# Designing a minibinder against SixA

A tryptophan flanked by leucines marks the binding site on phosphohistidine phosphatase SixA from a Verrucomicrobiota bacterium. It lies in a strand near the C-terminus, alongside which a 63-residue minibinder is modelled. All structures here are predictions, and every change in binding is a model's estimate rather than a measurement.

Target sequence: MDLYFLRHGEADWPDWEKSDDERPLTKHGKKEMHEVAAFLKRLKTRPDLIVTSPLPRASQTAEIAAEHLKVKCREDKLLAPGFGRHELERLLKKYPADSLMIVGHEPDFTHTISQLTGGSLKLSKAGVALVELNRSWRNGRLLWLFPPKFSRKIK

Starting binder: SRERRLIRAVVRLALEVFGFKSADYYEENGHFYIVFEDDDELQFAISASPENLALFERLARQQ

Structure prediction before any mutation:
């Protein structure tokens, strides 16, 4: 099974006065996510489904990816902050698929990838990682991990 | 070998085109990774498999 981890784009508003959970993507964050999604399309990335944290910065990221990749998108609060291996197992049972893209937050995704692959890797904002899971979903192989600047230079 | 050529192309792409500053090799659970890091601690990583290396060799040739 192929599992894509997509970390939400930039949402760093200097004078944000509403709830932190309500922070949307910045203008730069949206532009960057369009570039990343276009790159994923050129790699022929075709998950069967995209599932996202309901927080606006994540759902907006997922919507941009879904538009470019022509894949359906669902919100699931299992991907909200606090996501880990237990939530991943529940998510995979809930959405059976050969390939799945999940959109969420740090440090959750870096920790989960490390636990699955044994590596010590850091997923950047707008970064993407592909993990090939074994049949138990407890371990996997990291196939690749990309920061967003990769997308801007491979055109 | 083809694998060695592909590894060199990926390393060149990361260090020379994308400005990563270091490359480290890791082996975990029988799987082999190349990890690149830049001055901002951004990471690029790839499994050293023929399929992955060939994918990124194509990307390197376009630069």
């Amino acid at each position: 099974m192929d599992l894509y981890f997509l970390r939400h784009g930039e949402a760093d508003w200097p004078d944000w006065e509403k709830s932190d959970d309500e922070r949307p993507l910045t203008k730069h964050g949206k532009k960057e996510m369009h570039e990343v999604a276009a790159f994923l399309k050129r790699l022929k990335t075709r998950p069967d489904l995209i599932v996202t944290s309901p927080l606006p910065r994540a759902s907006q990221t997922a919507e941009i990816a879904a538009e470019h990749l022509k894949v359906k998108c669902r919100e699931d609060k299992l991907l909200a902050p606090g996501f880990g291996r237990h939530e991943l197992e529940r998510l995979l049972k809930k959405y059976p698929a050969d390939s799945l893209m999940i959109v969420g937050h740090e440090p959750d995704f870096t920790h989960t990838i490390s636990q699955l692959t044994g590596g010590s890797l850091k997923l950047s904002k707008a970064g993407v990682a592909l993990v090939e899971l074994n049949r138990s979903w407890r371990n996997g192989r990291l196939l690749w991990l990309f920061p967003p600047k990769f997308s801007r230079k491979i055109k | 070998s083809r694998e060695r050529r592909l590894i060199r192309a990926v390393v060149r792409l990361a260090l020379e085109v994308f400005g990563f500053k270091s490359a480290d090799y890791y082996e975990e659970n029988g799987h082999f990774y190349i990890v690149f890091e830049d001055d901002d601690e951004l990471q690029f990583a790839i499994s050293a498999s023929p399929e992955n290396l060939a994918l990124f060799e194509r990307l390197a040739r376009q630069q």

The binder's third strand pairs with the target's backbone at L143 and L145, on either side of that tryptophan, W144. Residues numbered above 100 belong to the target, and lower numbers belong to the binder unless stated otherwise. Each mutant is made from, and compared with, the best design so far, called the reference.

## Q43N

Q43, in strand 3, hydrogen-bonds to the backbone of K122. With asparagine here, the mutant is a poorer predicted binder. N43 only grazes K122, L145 and P147, suggesting that an amide one methylene shorter reaches the backbone less easily.

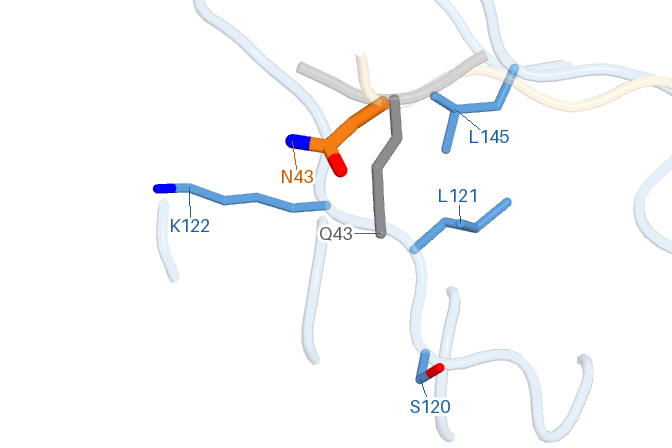
Q43N, with the old side chain in gray, the new one in orange, and target residues S120, L121, K122 and L145 in blue. Each close-up shows one of several predicted models, with close polar atoms joined by dashes; only those that persist from model to model count as bonds in the text.

## D38E

D38, in strand 2, forms a salt bridge with K149. Lengthening it to glutamate gives a far poorer predicted binder, which the model cannot place reliably. Since the charge is unchanged, geometry may be responsible, but there are no contacts to confirm it.

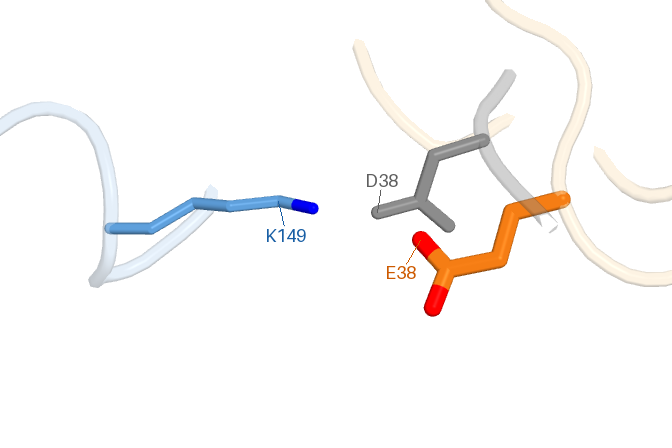
D38E beside target residue K149.

## A45Y

A45 pairs with L145 backbone to backbone, in the middle of strand 3. The tyrosine mutant is a poorer predicted binder. The pairing survives and the ring lies against L121 and L145, but V35 loses its hold on L121. The added bulk probably displaces existing packing.

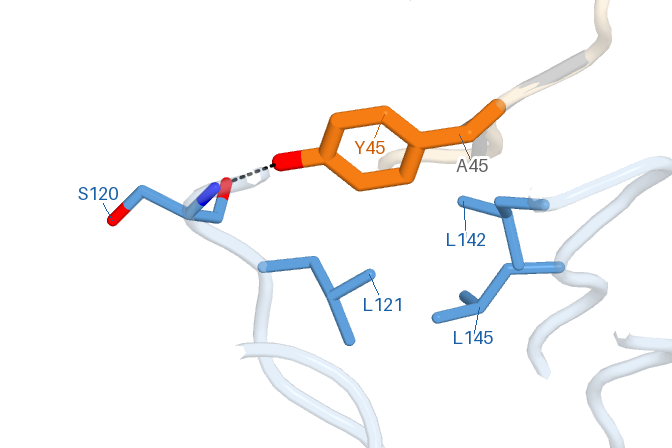
A45Y among target residues L121, L142 and L145.

## S49E

S49 sits in the loop after strand 3, just brushing R141. Swapping it for glutamate makes a better predicted binder, which becomes the reference. E49 forms a salt bridge with R141, and L42 now meets P147. The likely gain is a negative charge on a side chain long enough to reach the arginine.

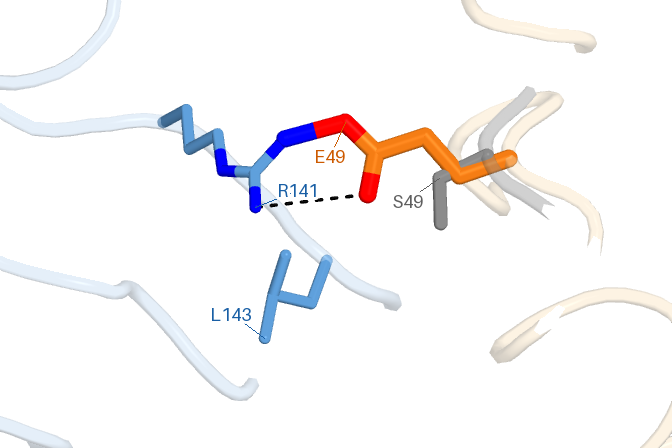
S49E near target residues R141 and L143.

## F44V, S47R and F56A

F44 in strand 3 and F56 in helix 2 both rest against F146 and F150, with F44 also touching P147, while S47 pairs with L143. Changing all three yields a far poorer predicted binder with no dependable placement. Removing two rings plausibly hollows out the hydrophobic interface, though the arginine may share the blame.

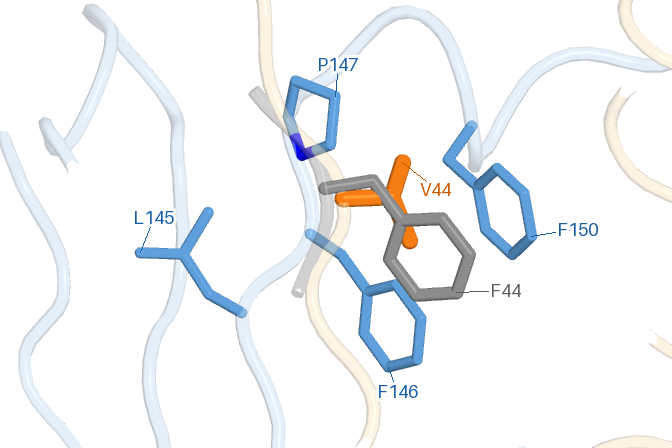
F44V with target residues F146, P147 and F150.

## E28D

E28, in strand 1, lies against G118. Shortened to aspartate, it leaves the design a poorer predicted binder. D28 scarcely reaches T117, G118 and G119, and farther off, F18 and F20 lose contacts with K149. A charge held closer to the backbone may suit this glycine-rich loop badly.

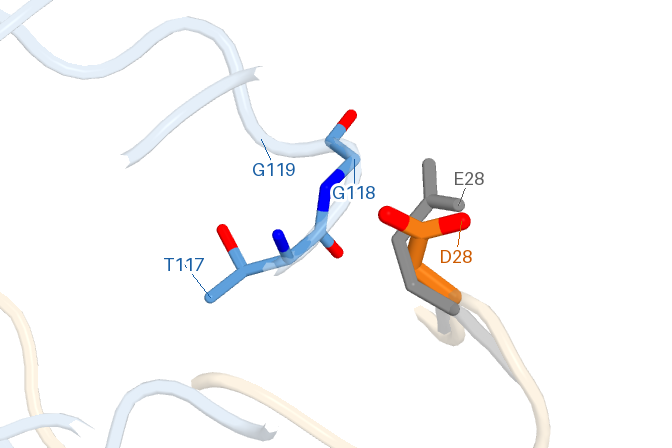
E28D beside target residues T117, G118 and G119.

## I46Y

I46, in strand 3, makes only glancing contact with L143 and W144. The tyrosine version is a far poorer predicted binder. No trustworthy complex emerges, so contacts cannot explain the result, although a large ring may not fit beside the paired strands.

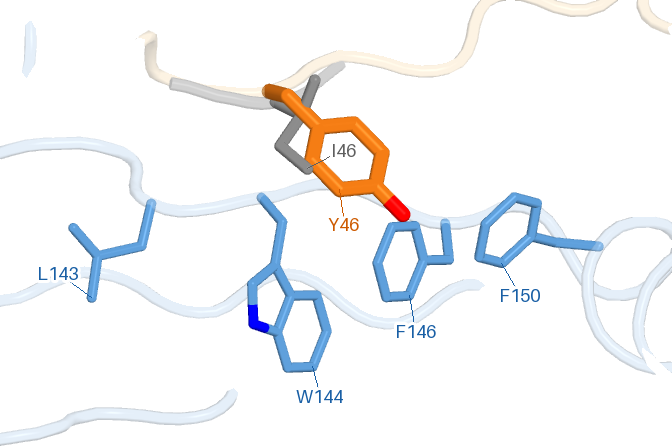
I46Y near target residues L143, W144, F146 and F150.

## F20D, F44W and Q63I

Loop residue F20 leans on K149 and F150, F44 on F146, P147 and F150, and the terminal Q63 on I154. Together these swaps produce a far poorer predicted binder, without a settled binding mode. A charge beside F150 or an oversized ring at 44 could each disrupt the aromatic cluster, but their effects are not separated.

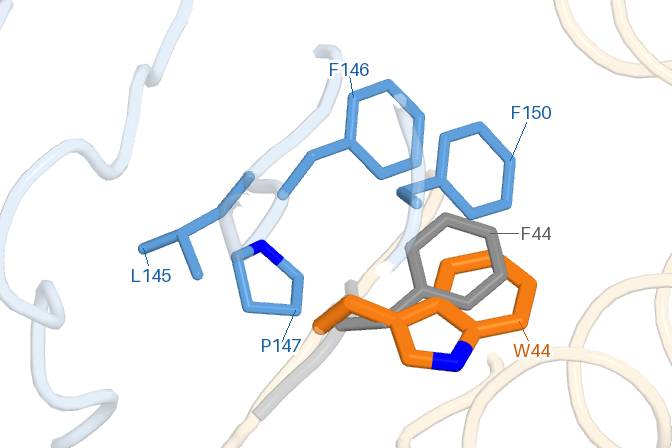
F44W against target residues F146, P147 and F150.

## N52Y

N52, in helix 2, hydrogen-bonds to the backbone of L143. Tyrosine here gives a better predicted binder and is carried forward. Its ring covers L143 and W144, while H31 takes over from Y33 in bonding to the L142 backbone and E41 gains a salt bridge with K122. Burying more nonpolar surface probably outweighs the lost hydrogen bond.

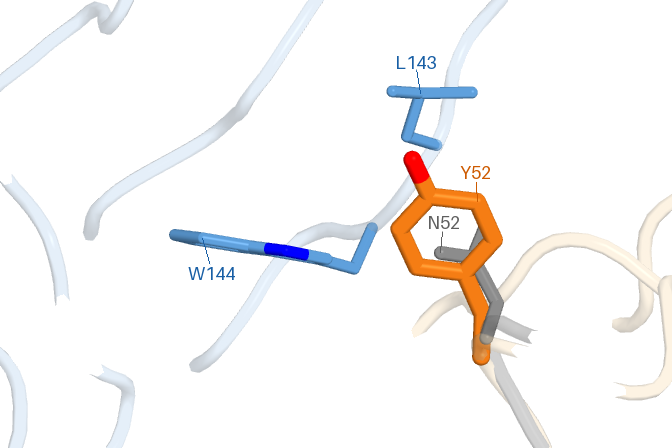
N52Y beside target residues L143 and W144.

## Q43N with E49 and Y52

In the current reference, Q43 both touches K122 and bonds to its backbone. The asparagine mutant is again a poorer predicted binder. This time N43 keeps the bond and contacts L121, but E41 loses its salt bridge to K122, H31 a bond to R141, and F56 its contact with F146. The shorter side chain may hold on only at the expense of other contacts.

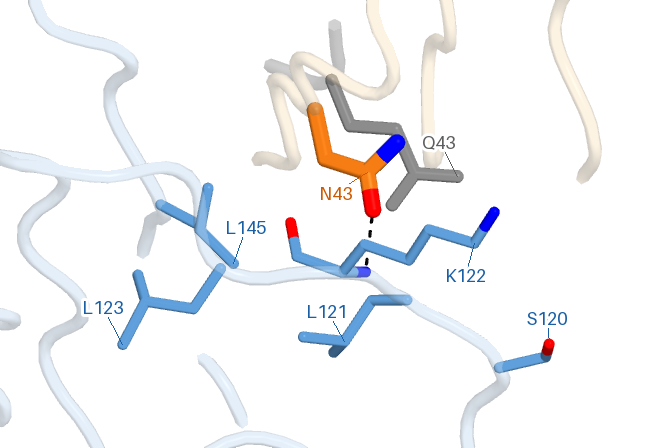
Q43N with target residues L121, K122 and L145.

## A45V, F56W and L59M

A45 pairs with L145, F56 contacts F146, F150 and I154, and L59 in helix 2 touches the target's L43. The triple mutant is a far poorer predicted binder. V45 adds contact with L142, W56 and M59 reach the target's F39, and M59 also meets the target's R42. However, V35 leaves L121 and F44 leaves P147, so the new contacts may reflect crowding more than fit.

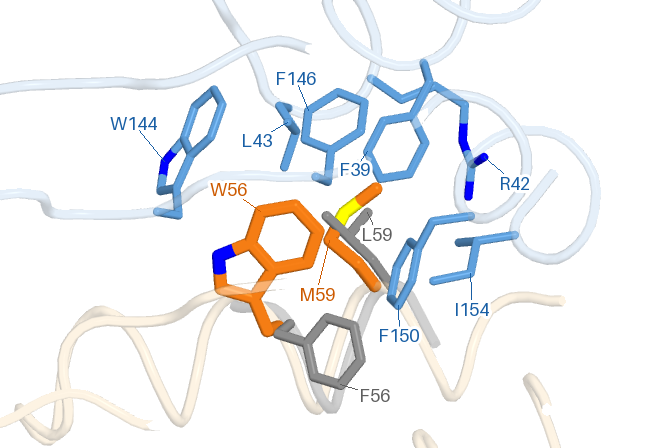
F56W and L59M with target residues F39, R42, L43, W144, F146 and F150.

## Y33F, L42E and Q63A

Y33 in strand 2 rests on L142, L42 in strand 3 rests on P147, and Q63 skims K155. This combination is a better predicted binder, and all three swaps enter the reference. F33 nestles against G119, L121 and L142, E42 hydrogen-bonds to S124 while retaining P147, and A63 touches K153. Shedding a hydroxyl among leucines and adding a polar bond are both plausible gains, though neither is tested alone.

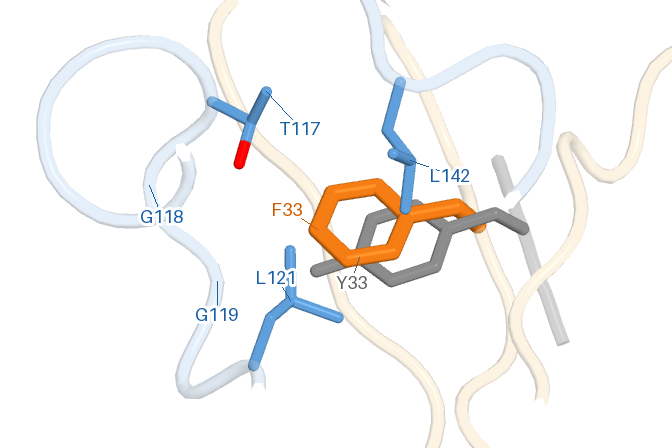
Y33F among target residues G119, L121 and L142.

## Y26N, F33Y and Q43W

Y26 in strand 1 covers G119 and S120, F33 meets G119, L121 and L142, and Q43 holds L121 and K122. Replacing them results in a far poorer predicted binder. The binder shifts, N26 and Y33 make no lasting contact, and W43 merely grazes L145 and P147. The swaps seem jointly to release the target's glycine-rich loop.

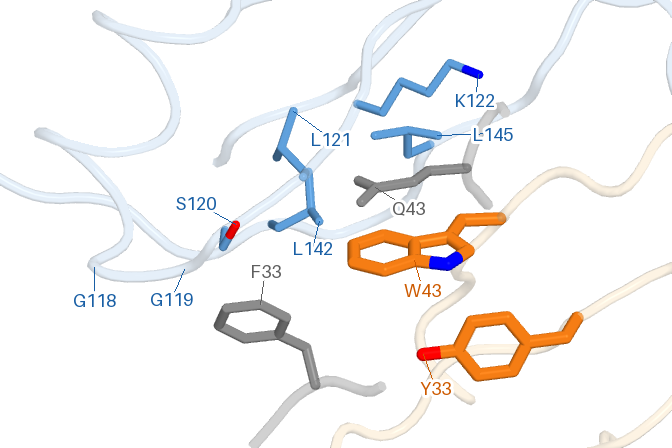
Q43W and F33Y near target residues G119, L121, K122, L142 and L145.

## A45G

A45 bonds to L145 through its backbone. Without its methyl group, the design is a poorer predicted binder. G45 keeps the bond, but F33 loses G119. Glycine's flexibility probably loosens the strand, and given the tyrosine result, alanine looks like a good compromise between stiffness and size.

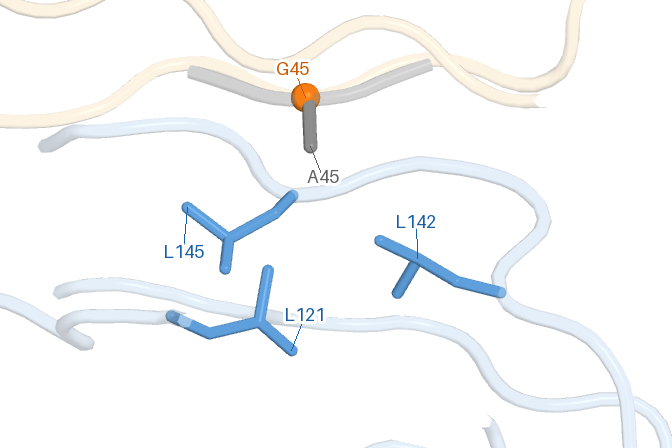
A45G with target residues L121, L142 and L145.

## D24T, E28A and L55F

In strand 1, D24 has no stable target contact and E28 lies on G118, while L55 in helix 2 hardly reaches the target's L43 and W144. The mutant is a better predicted binder and becomes the reference. F55 settles against the target's L43 and F146, A28 keeps G118, and T24 stays clear. Nearby, N29 gains hydrogen bonds to the backbones of L116 and G140. Fuller hydrophobic packing and a closer loop may both help, but no single swap can be credited.

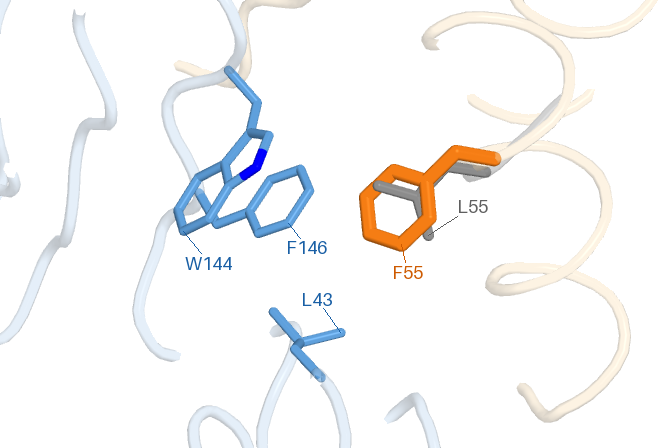
L55F beside target residues L43, W144 and F146.

## Y52R

Y52 now rests on L143, having lost W144 in the latest reference. With arginine, the mutant is about as good a predicted binder, and the reference keeps its tyrosine. R52 also lies on L143, suggesting that its long hydrocarbon stem can stand in for the ring.

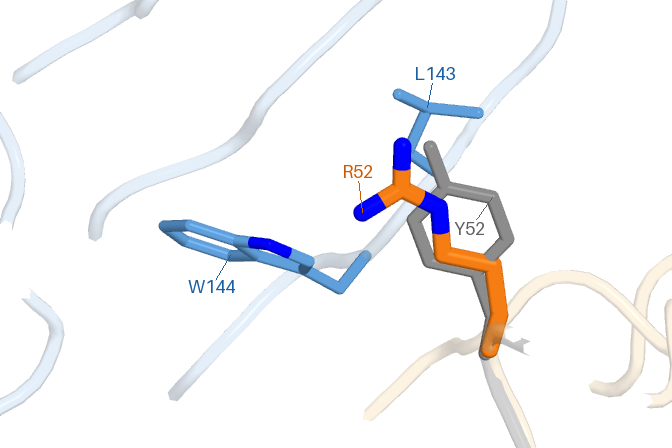
Y52R beside target residues L143 and W144.

## F44Y, I46A and E49R

F44 contacts F146 and F150, I46 brushes L143 and W144, and E49 forms its salt bridge with R141. These swaps make a far poorer predicted binder. R49 puts a positive charge beside R141, Y44 trades F146 for P147, and A46 remains marginal, while F20 lets go of K149 and F150. Charge repulsion is a likely contributor, possibly alongside disturbed aromatic packing.

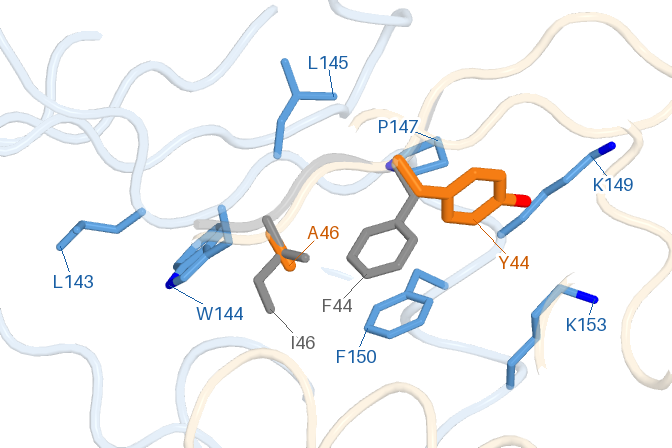
F44Y and I46A with target residues L143, W144, P147 and F150.

## A63G

A63, the binder's last residue, lightly touches K153 and I154. The glycine mutant is neither a better nor a poorer predicted binder, so the reference stands. G63 skims K153 and K155, and Q62 loses its backbone bond to K155. This end of the chain appears to contribute little.

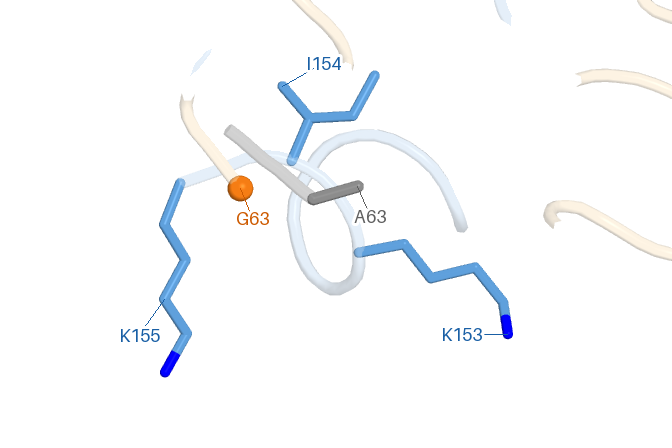
A63G near target residues K153, I154 and K155.

## F20W, S47I and A63P

F20 sits against K149 and F150, S47 pairs with L143, and A63 is at the fringe of K153 and I154. The result of swapping all three is a far poorer predicted binder. W20 adds P147, I47 keeps the pairing, and P63 has no lasting contact, but F55 and L59 both lose F146. The larger side chains may push helix 2 out of position.

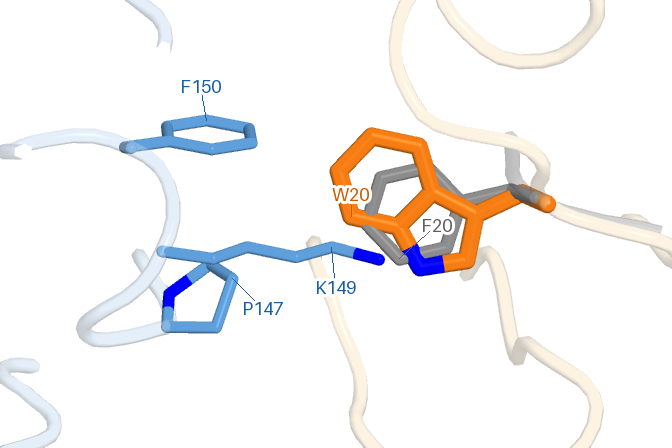
F20W against target residues P147, K149 and F150.

## The final design

The best design overall carries D24T, E28A, Y33F, L42E, S49E, N52Y, L55F and Q63A. It is a far better predicted binder than the start, and its interface is modelled with confidence.

Final sequence: SRERRLIRAVVRLALEVFGFKSATYYEANGHFFIVFEDDDEEQFAISAEPEYLAFFERLARQA

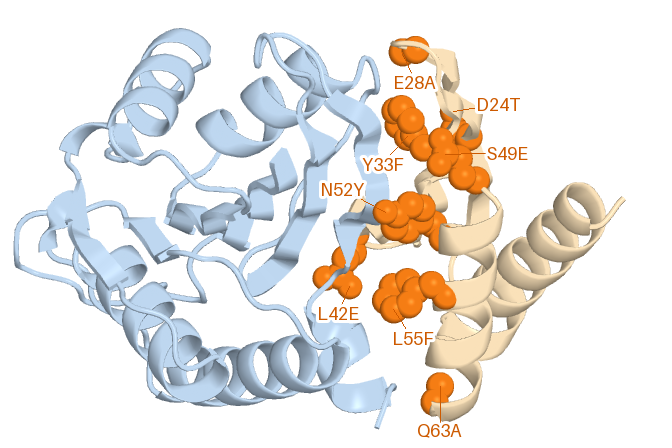
The whole final complex, with the target in pale blue, the binder in pale orange, and side chains that differ from the start as orange spheres.

## What SixA wants from a binder

The predictions favor a strand that pairs with L143 and L145 through small residues, alanine at 45 and serine at 47. Around it, phenylalanines at 18, 20, 44, 55 and 56, together with L59, cover the hydrophobic patch formed by the target's L43, F146, F150 and I154. Position 52 suits a side chain long enough to lie over L143, whether tyrosine or arginine. F33 covers L121 and L142, and Y26 and A28 lie along the glycine-rich loop, although the evidence for these choices comes from combined swaps.

At the rim, the predictions favor acids facing the target's basic residues: E49 for R141, D38 for K149 and E41 for K122. Length matters as well as chemistry, with aspartate preferred to glutamate at 38 and glutamine to asparagine at 43.

They disfavor tyrosine at 45 or 46, glycine at 45 and aspartate at 28. Combinations that replace F20, F44 or F56, or that put a positive charge beside R141, are all far poorer predicted binders, even when they add new contacts.